# Tuning a minibinder against a thioredoxin-like protein

The target is a predicted thiol-disulfide isomerase/thioredoxin from Pseudomonadota, or possibly one domain of it.

Target sequence: MKKLIILVAMLNVSSINISAEEELLFNLKNNKILPANEAFKLETSLMQDTLKIKWIIEDEYYLYLNSIKVMANKEPIKHKILDSKVLDHEDIFFGKTKILKDKLVISIKNSPFKSLEVSYQGCSEQGFCYPIQKVTII

Starting binder sequence: MSYEERKAEALRLLRKFDNIPDLEKAISLLLDALKSGSERAIAAFQKYLNKYVEDPEQERNSIKIAQIIKAGQ

Computed backbone of the complex, before any changes:
């Protein structure tokens, strides 16, 4: 009876351990790939007549420079880059291109927008590329 | 995970997408990525699947599939 109880407990622990090891390996790899809204955090601020939009780009992530678009009242508008870290990059998605690391700060003239949306696209350096992100500001 | 276990789990996650119009194409691209492990095959699958990632659960599942593919390399 003691040996049978121990064997049942060890079988249960072994089954849990096998599942836990696979989950741990998966979670360790999963911990290196954040959701897009955690990898690319947006902040906005109004400074006088200027709306600033900042991306905080987590380490091991990047955005494509040419993917940054601002839509006001559902039409593209121009923006100014106030601060950025731009690198040359090449991959199979866009070929030779420029990427943003660490940060991007843009400005647009503040006006009474009916709608304001930004879109951007980026990847993990671990080899995962996100769909285009669209975030409503207004 | 063995190849068969990775294939089964990746397919299970892919089938949770209820909005893919050509599921057979998605499966074919997934299997090509799993078998070859090539950067080209993986990118082709990610590009196709990304069209249908609309909510946080789908994003989480797309990330899990990508990690399953890389686990075989």
């Amino acid at each position: 009876m003691k040996k049978l109880i121990i064997l049942v407990a060890m079988l249960n622990v072994s089954s849990i351990n096998i599942s836990a090891e696979e989950e741990l390996l998966f979670n360790l790899k999963n911990n290196k790939i954040l959701p897009a809204n955690e990898a690319f955090k947006l902040e906005t601020s109004l400074m006088q007549d200027t709306l600033k939009i900042k991306w905080i780009i987590e380490d091991e992530y990047y955005l494509y420079l040419n993917s940054i678009k601002v839509m006001a009242n559902k039409e593209p508008i121009k923006h100014k880059i106030l601060d950025s870290k731009v690198l040359d990059h090449e991959d199979i998605f866009f070929g030779k291109t420029k990427i943003l690391k660490d940060k991007l700060v843009i400005s647009i003239k503040n006006s009474p927008f009916k709608s304001l949306e930004v879109s951007y696209q980026g990847c993990s350096e671990q080899g995962f590329c996100y769909p285009i992100q669209k975030v409503t500001i207004i | 995970m063995s190849y068969e276990e990775r294939k089964a789990e990746a397919l299970r996650l892919l089938r949770k997408f209820d909005n893919i119009p050509d599921l057979e194409k998605a499966i074919s691209l997934l299997l090509d990525a799993l078998k070859s492990g090539s950067e080209r095959a993986i990118a082709a699958f990610q590009k196709y699947l990304n069209k249908y990632v609309e909510d946080p659960e789908q994003e989480r599942n797309s990330i899990k599939i990508a990690q399953i593919i890389k686990a075989g390399q």

Plausible as they may be, all structures and binding effects described here are computed predictions, not measurements.

## Round 1: E59L

The substitution E59L, in the binder's fourth helix, brings a large predicted loss. Glutamate hydrogen-bonds to the backbone of target A36, which a leucine side chain cannot do. Leucine rests against target P131 instead and the binder shifts, suggesting that the polar link helps hold it in position. The starting sequence remains the working design.

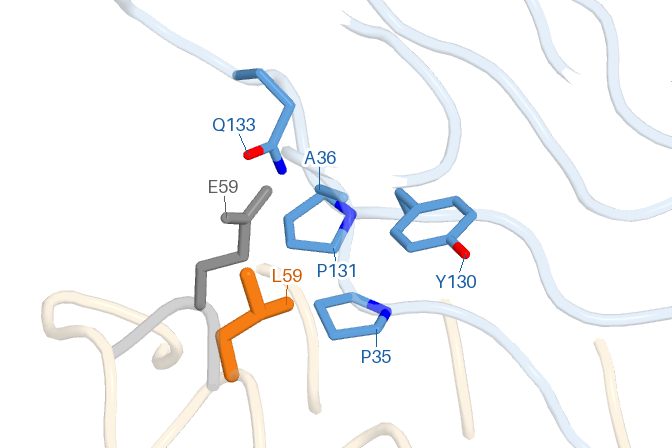
E59L near target A36 and P131, with the old side chain in gray, the new one in orange and target residues in blue. In every panel, a dashed line is a polar contact in that particular model; the text follows the consensus of the predictions, so the two can differ.

## Round 2: I63V

With I63V, also in helix 4, the design ranks far lower, and isoleucine stays. Isoleucine lies against target I33 and F128, whereas valine meets Y130 instead. Valine is just one carbon smaller, but that may leave it too short to span this hydrophobic patch.

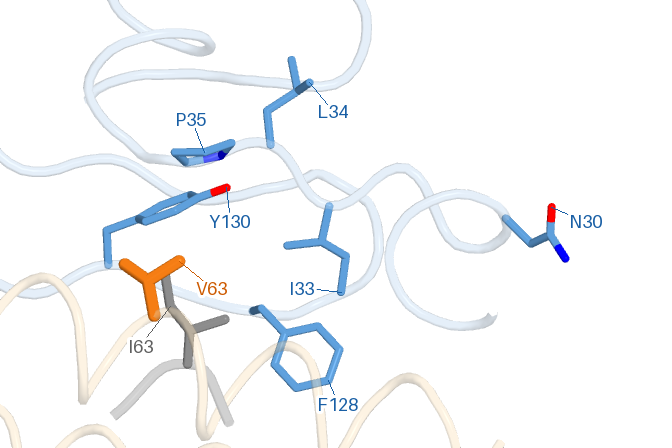
I63V with target I33, F128 and Y130.

## Round 3: N50L

N50L, in helix 3, is strongly disfavored by the calculation and is dropped. Asparagine hydrogen-bonds to the backbone of target C129 and touches P131. Leucine contacts C129, Y130 and P131 but cannot make that bond, and binder Q46 also loses its bonds to the backbone of target G127 and C129. Nonpolar contact seems a poor replacement for pairing with this loop's backbone.

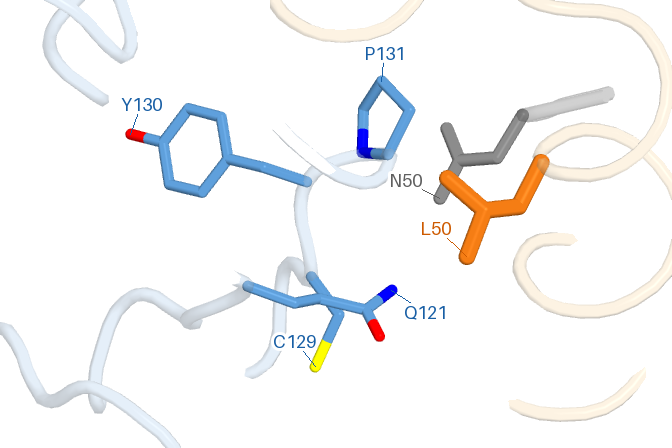
N50L beside target C129, Y130 and P131.

## Round 4: Q67L

Q67L, in helix 4, makes the modelled interaction stronger. Glutamine touches only target I33, while leucine also reaches L28 and N31. Binder I68 now meets target L24 as well, although binder E9 comes close to the like-charged target E21. In this setting, the wider hydrophobic contact probably accounts for the gain. Q67L enters the working design.

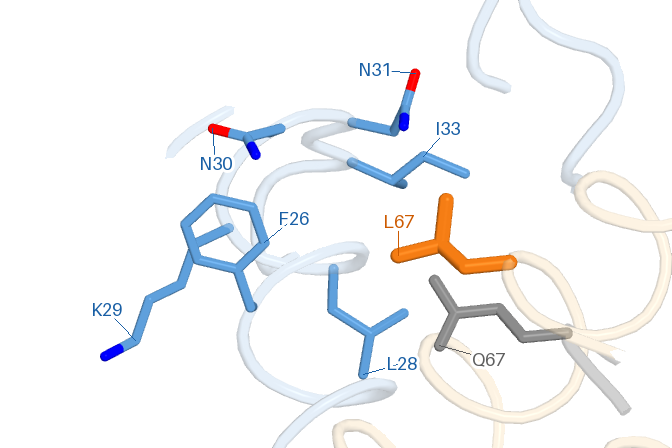
Q67L among target L28, N31 and I33.

## Round 5: I63V

Repeated in the presence of L67, I63V again gives a large predicted loss and is set aside. Valine gives up target I33 and only grazes F128 and P131. Binder L67 also loses target N31, and binder K70 loses its hydrogen bond to target Q126. A poor fit at position 63 appears to loosen the next turns of the helix.

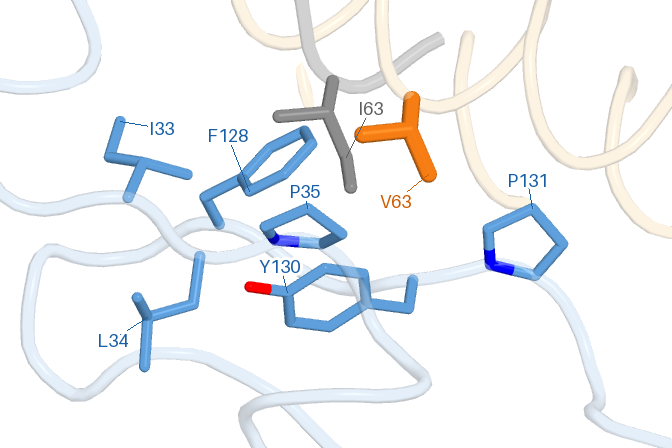
I63V with target I33, F128 and P131.

## Round 6: V53I

V53I, in the binder loop between helices 3 and 4, leaves the ranking essentially unchanged. Both side chains rest on target P131, and the extra carbon finds no new partner. The working design keeps valine.

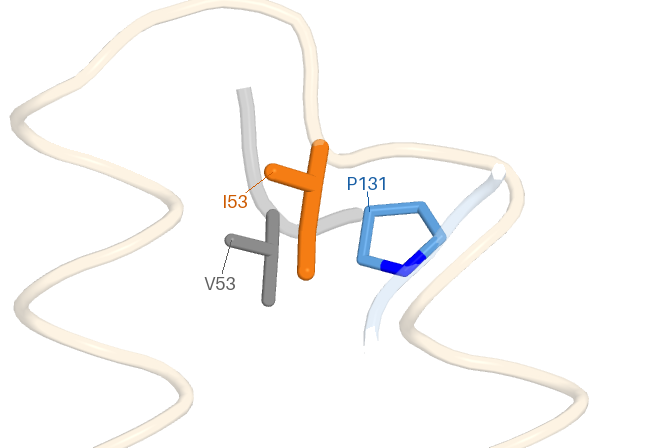
V53I next to target P131.

## Round 7: E59R

E59R makes the binder much less likely to bind, by the model, and is not kept. Glutamate lies along target P35 and bonds to the backbone of A36; the arginine variant cannot be placed reliably. A carboxylate accepts hydrogen bonds, whereas arginine donates them and leucine does neither, so both results at this position fit a need for an acceptor.

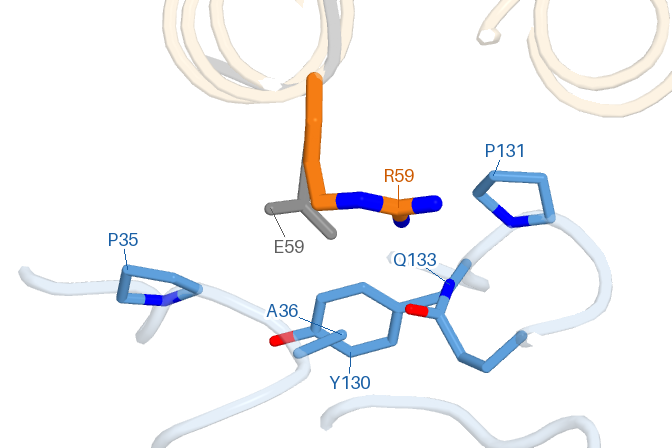
E59R, laid onto the earlier design's pose, near target P35 and A36.

## Round 8: L67M

The L67M variant ranks lower, so leucine remains. Methionine keeps target L28 and I33 but loses N31. Binder E9 moves away from target E21, yet that relief does not make up the difference. The flexible, unbranched chain may fit the present arrangement less snugly.

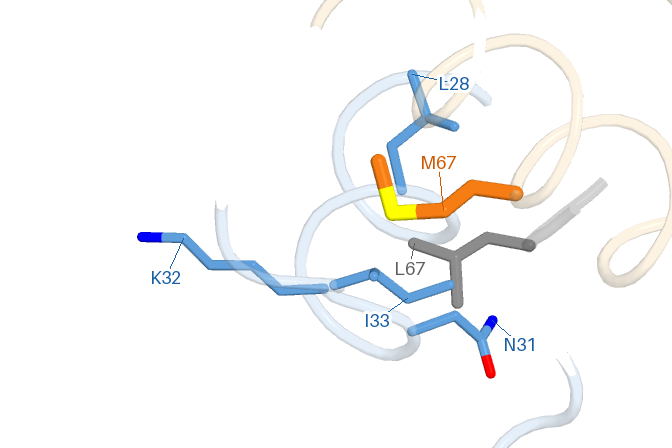
L67M among target L28, N31 and I33.

## Round 9: Q46M

For Q46M, in helix 3, the modelled interaction gets much weaker, and the substitution is discarded. Glutamine touches target F93 and F128 while hydrogen-bonding to the backbone of G127 and C129. With methionine, no dependable binding arrangement emerges. The side chains are similar in length, which points to the missing amide as the likely cause.

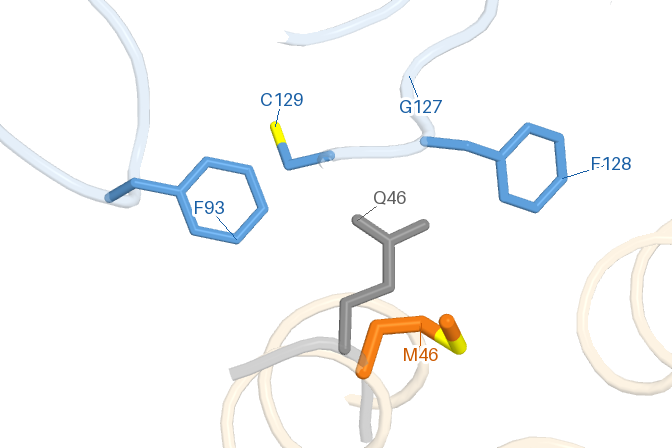
Q46M with target F93, G127, F128 and C129.

## Round 10: E9D

E9D, in helix 1, is disfavored by the calculation. Glutamate sits near the negative charge of target E21, but it also leans on L24. The shorter aspartate has no lasting contact with the target, and a new hydrogen bond from binder E59 to target Q133 does not compensate. The contact with L24 may be worth more than the repulsion costs, and E9 is retained.

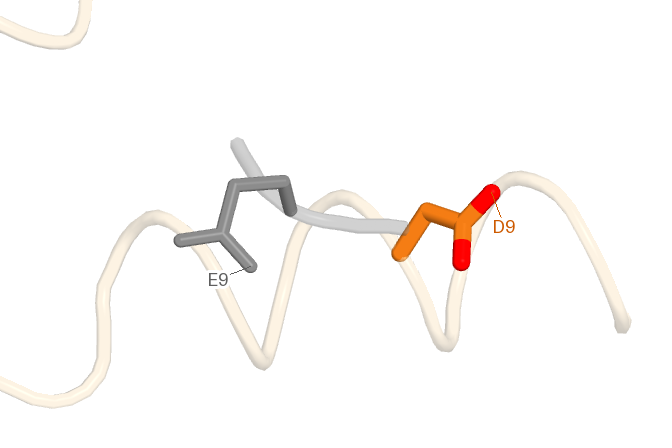
E9D, with the old binder laid onto the new pose and no target residue close enough to be drawn.

## Round 11: M1Y

A large predicted loss follows M1Y, at the binder's N-terminus, and it is not adopted. Methionine lies against target E23 and L24, while the tyrosine variant has no well-defined placement. A rigid ring may be unable to follow the surface as methionine does, but the contacts do not explain so large an effect.

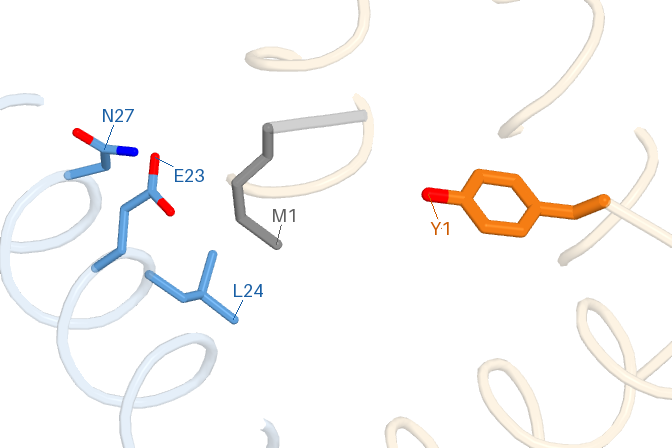
M1Y, laid onto the earlier design's pose, near target E23, L24 and N27.

## Round 12: A66M

A66M, in helix 4, ranks lower than the working design, which keeps alanine. Methionine touches target F128, just as alanine does, and binder Q46 adds a contact with target C129. The longer chain finds no additional partner of its own, although the contacts give no clear reason for the loss.

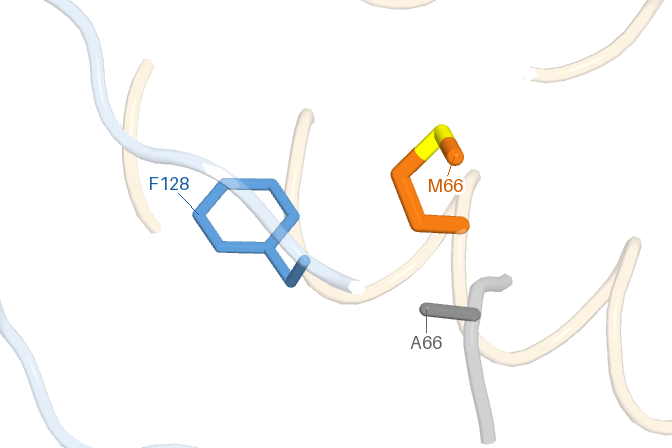
A66M beside target F128.

## Round 13: M1I

The calculation strongly disfavors M1I, and methionine stays. Isoleucine gives up target E23 and L24 without settling elsewhere. The binder shifts, bringing its S62 against target F128 and its E9 away from target E21. Together with the tyrosine result, this suggests that hydrophobicity alone is not enough here and that methionine's slender, flexible shape matters.

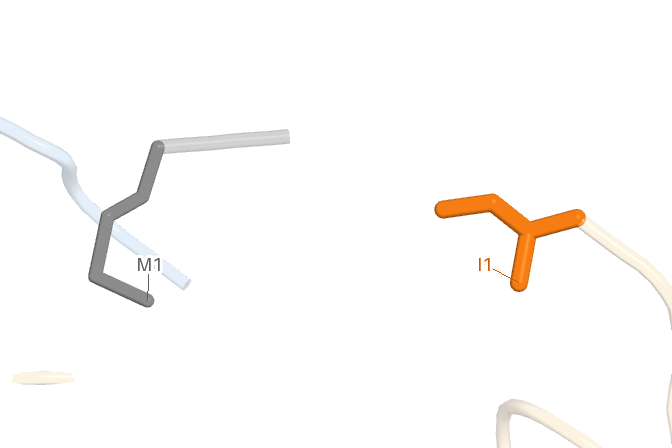
M1I, with the old binder laid onto the new pose and no target residue close enough to be drawn.

## Round 14: Q46N

Q46N yields a predicted gain. Asparagine keeps the contacts with target F93 and F128 and the hydrogen bond to the C129 backbone; it gives up the bond to G127 but nestles against C129. Binder L67 exchanges target L28 for N30, binder I68 leaves target L24, and binder E9 moves away from target E21.

The shorter side chain preserves the amide that methionine lacked and may let helix 3 sit closer to the target loop. Q46N joins Q67L in the working design.

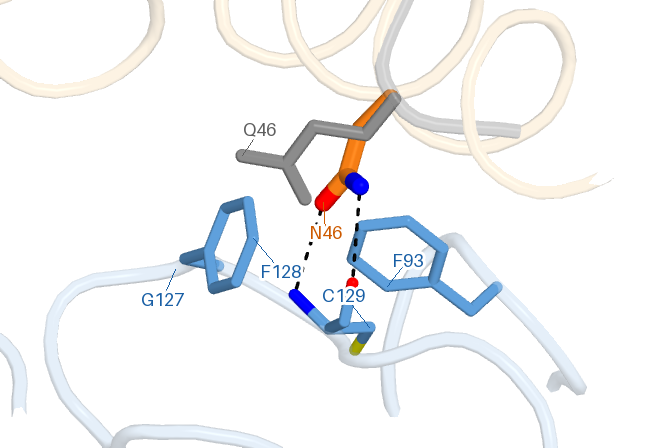
Q46N with target F93, G127, F128 and C129.

## Round 15: A66F

With A66F the binder is more likely to bind, by the model. Alanine touches only target F128, whereas phenylalanine spreads across I33, Q126, G127 and F128. The pose adjusts, so that binder E39, E59 and S62 meet target I92, P35 and F128, respectively, while binder R40 leaves I92 and L67 leaves N30.

Since methionine brought a loss here, bulk alone is an unlikely explanation. A broad, flat ring seems better suited to bridging the two target loops. A66F is carried forward.

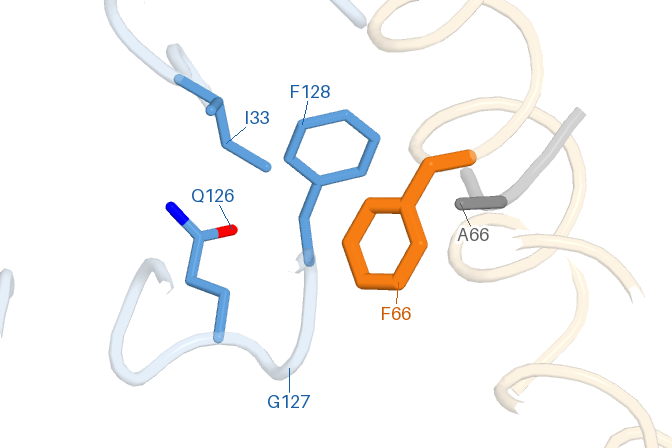
A66F among target I33, Q126, G127 and F128.

## Round 16: L67Q

L67Q, a return to the original residue, produces no appreciable predicted change. Glutamine keeps target L28, loses I33 and hydrogen-bonds to the backbone of N31, while binder E39 leaves target I92. The new bond may offset the lost packing, particularly now that binder F66 also covers I33. Leucine stays in the working design.

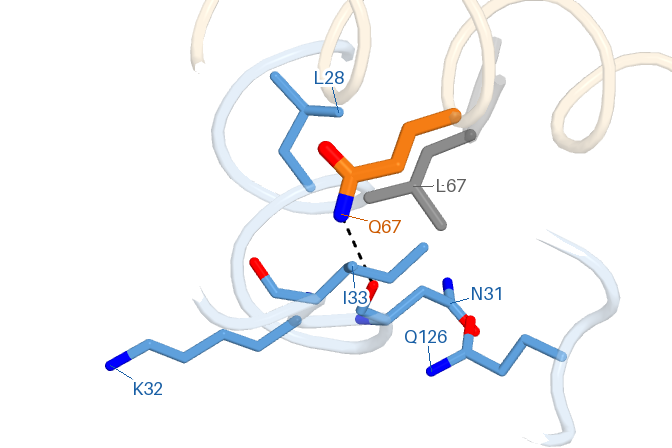
L67Q with target L28, N31 and I33.

## Round 17: A43Y

The modelled interaction becomes much weaker with A43Y, in helix 3, and alanine is kept. Its methyl group fits against target I92 and F93, whereas tyrosine finds no stable contact. The binder moves, its E39 losing target I92 and its N46 losing F93 and F128. There is probably too little room here for a large ring.

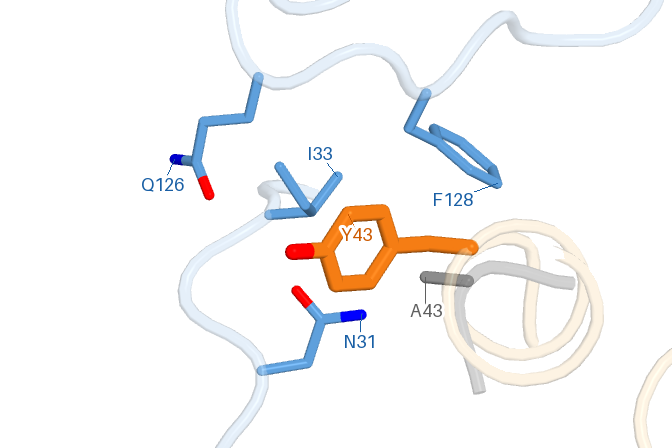
A43Y, with the old binder laid onto the new pose, showing target N31, I33, Q126 and F128.

## Round 18: I63W

I63W ranks lower and is left out. Tryptophan touches target I33 and F128, as isoleucine does, but binder E39 loses target I92 and binder E59 loses target P35. The bulky ring may prop the surfaces apart. Given the valine results, this site appears sensitive to size in both directions.

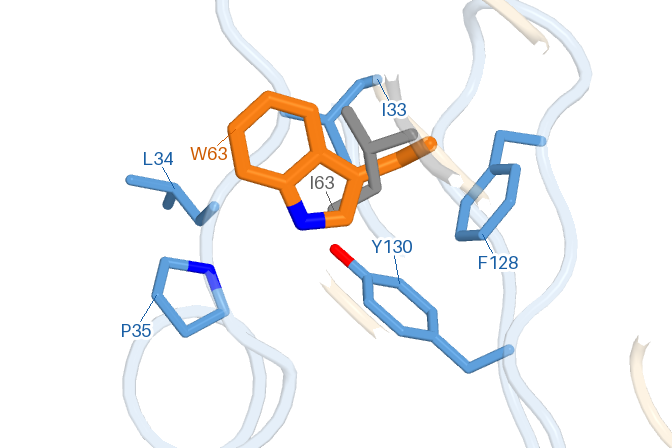
I63W with target I33, P35 and F128.

## Round 19: L67M

Tried alongside N46 and F66, L67M ranks about level with the working design, which retains leucine. Methionine now matches leucine's contacts with target L28, N31 and I33. In round 8 it missed N31 and ranked lower, so its effect seems to depend on the surrounding interface.

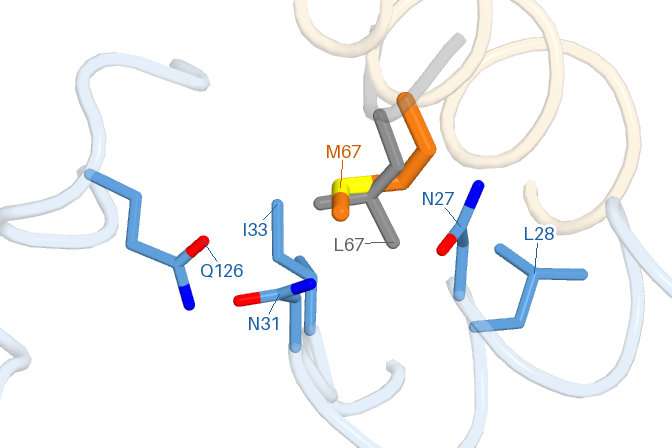
L67M among target L28, N31 and I33.

## What this target wants from a binder

The best design carries Q46N + A66F + Q67L. It ranks far higher than the starting binder, and its interface is predicted with confidence.

Final binder sequence: MSYEERKAEALRLLRKFDNIPDLEKAISLLLDALKSGSERAIAAFNKYLNKYVEDPEQERNSIKIFLIIKAGQ

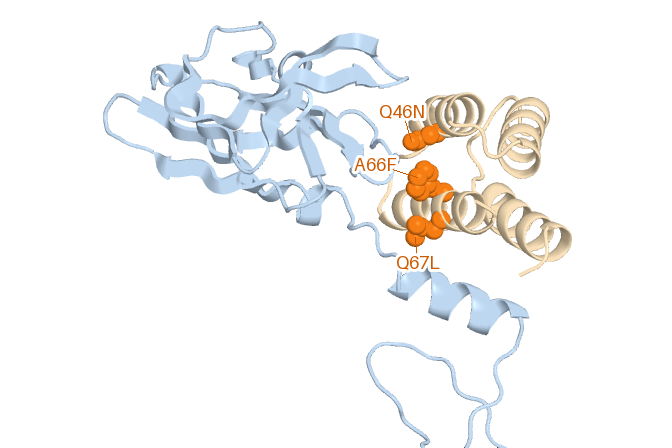
The final complex, with the target in pale blue, the binder in pale orange and the side chains that differ from the start as orange spheres.

The predictions favor polar side chains that pair with the target's backbone. Binder N46 bonds to target C129, N50 to C129 and Y130, and E59 to A36. An amide suits positions 46 and 50, with the shorter one preferred at 46. Nonpolar replacements at these three positions, and arginine at 59, all bring large predicted losses.

Around target I33 and F128, the calculation favors closely fitted hydrophobic groups: isoleucine at binder position 63, rather than valine or tryptophan, and phenylalanine at 66, rather than alanine or methionine. Position 43, facing target I92 and F93, is best left as a small alanine rather than given a bulky ring.

At the edges, leucine suits binder position 67, although glutamine and methionine rank similarly once N46 and F66 are present. Valine and isoleucine serve equally at 53. Near target L24, the predictions favor keeping binder M1 and E9, even though E9 lies close to target E21, which forms a salt bridge with binder R12 in the final model. These peripheral contacts deserve the same care as the central ones, since shortening E9 or replacing M1 with a ring or a branched chain weakens the modelled interaction.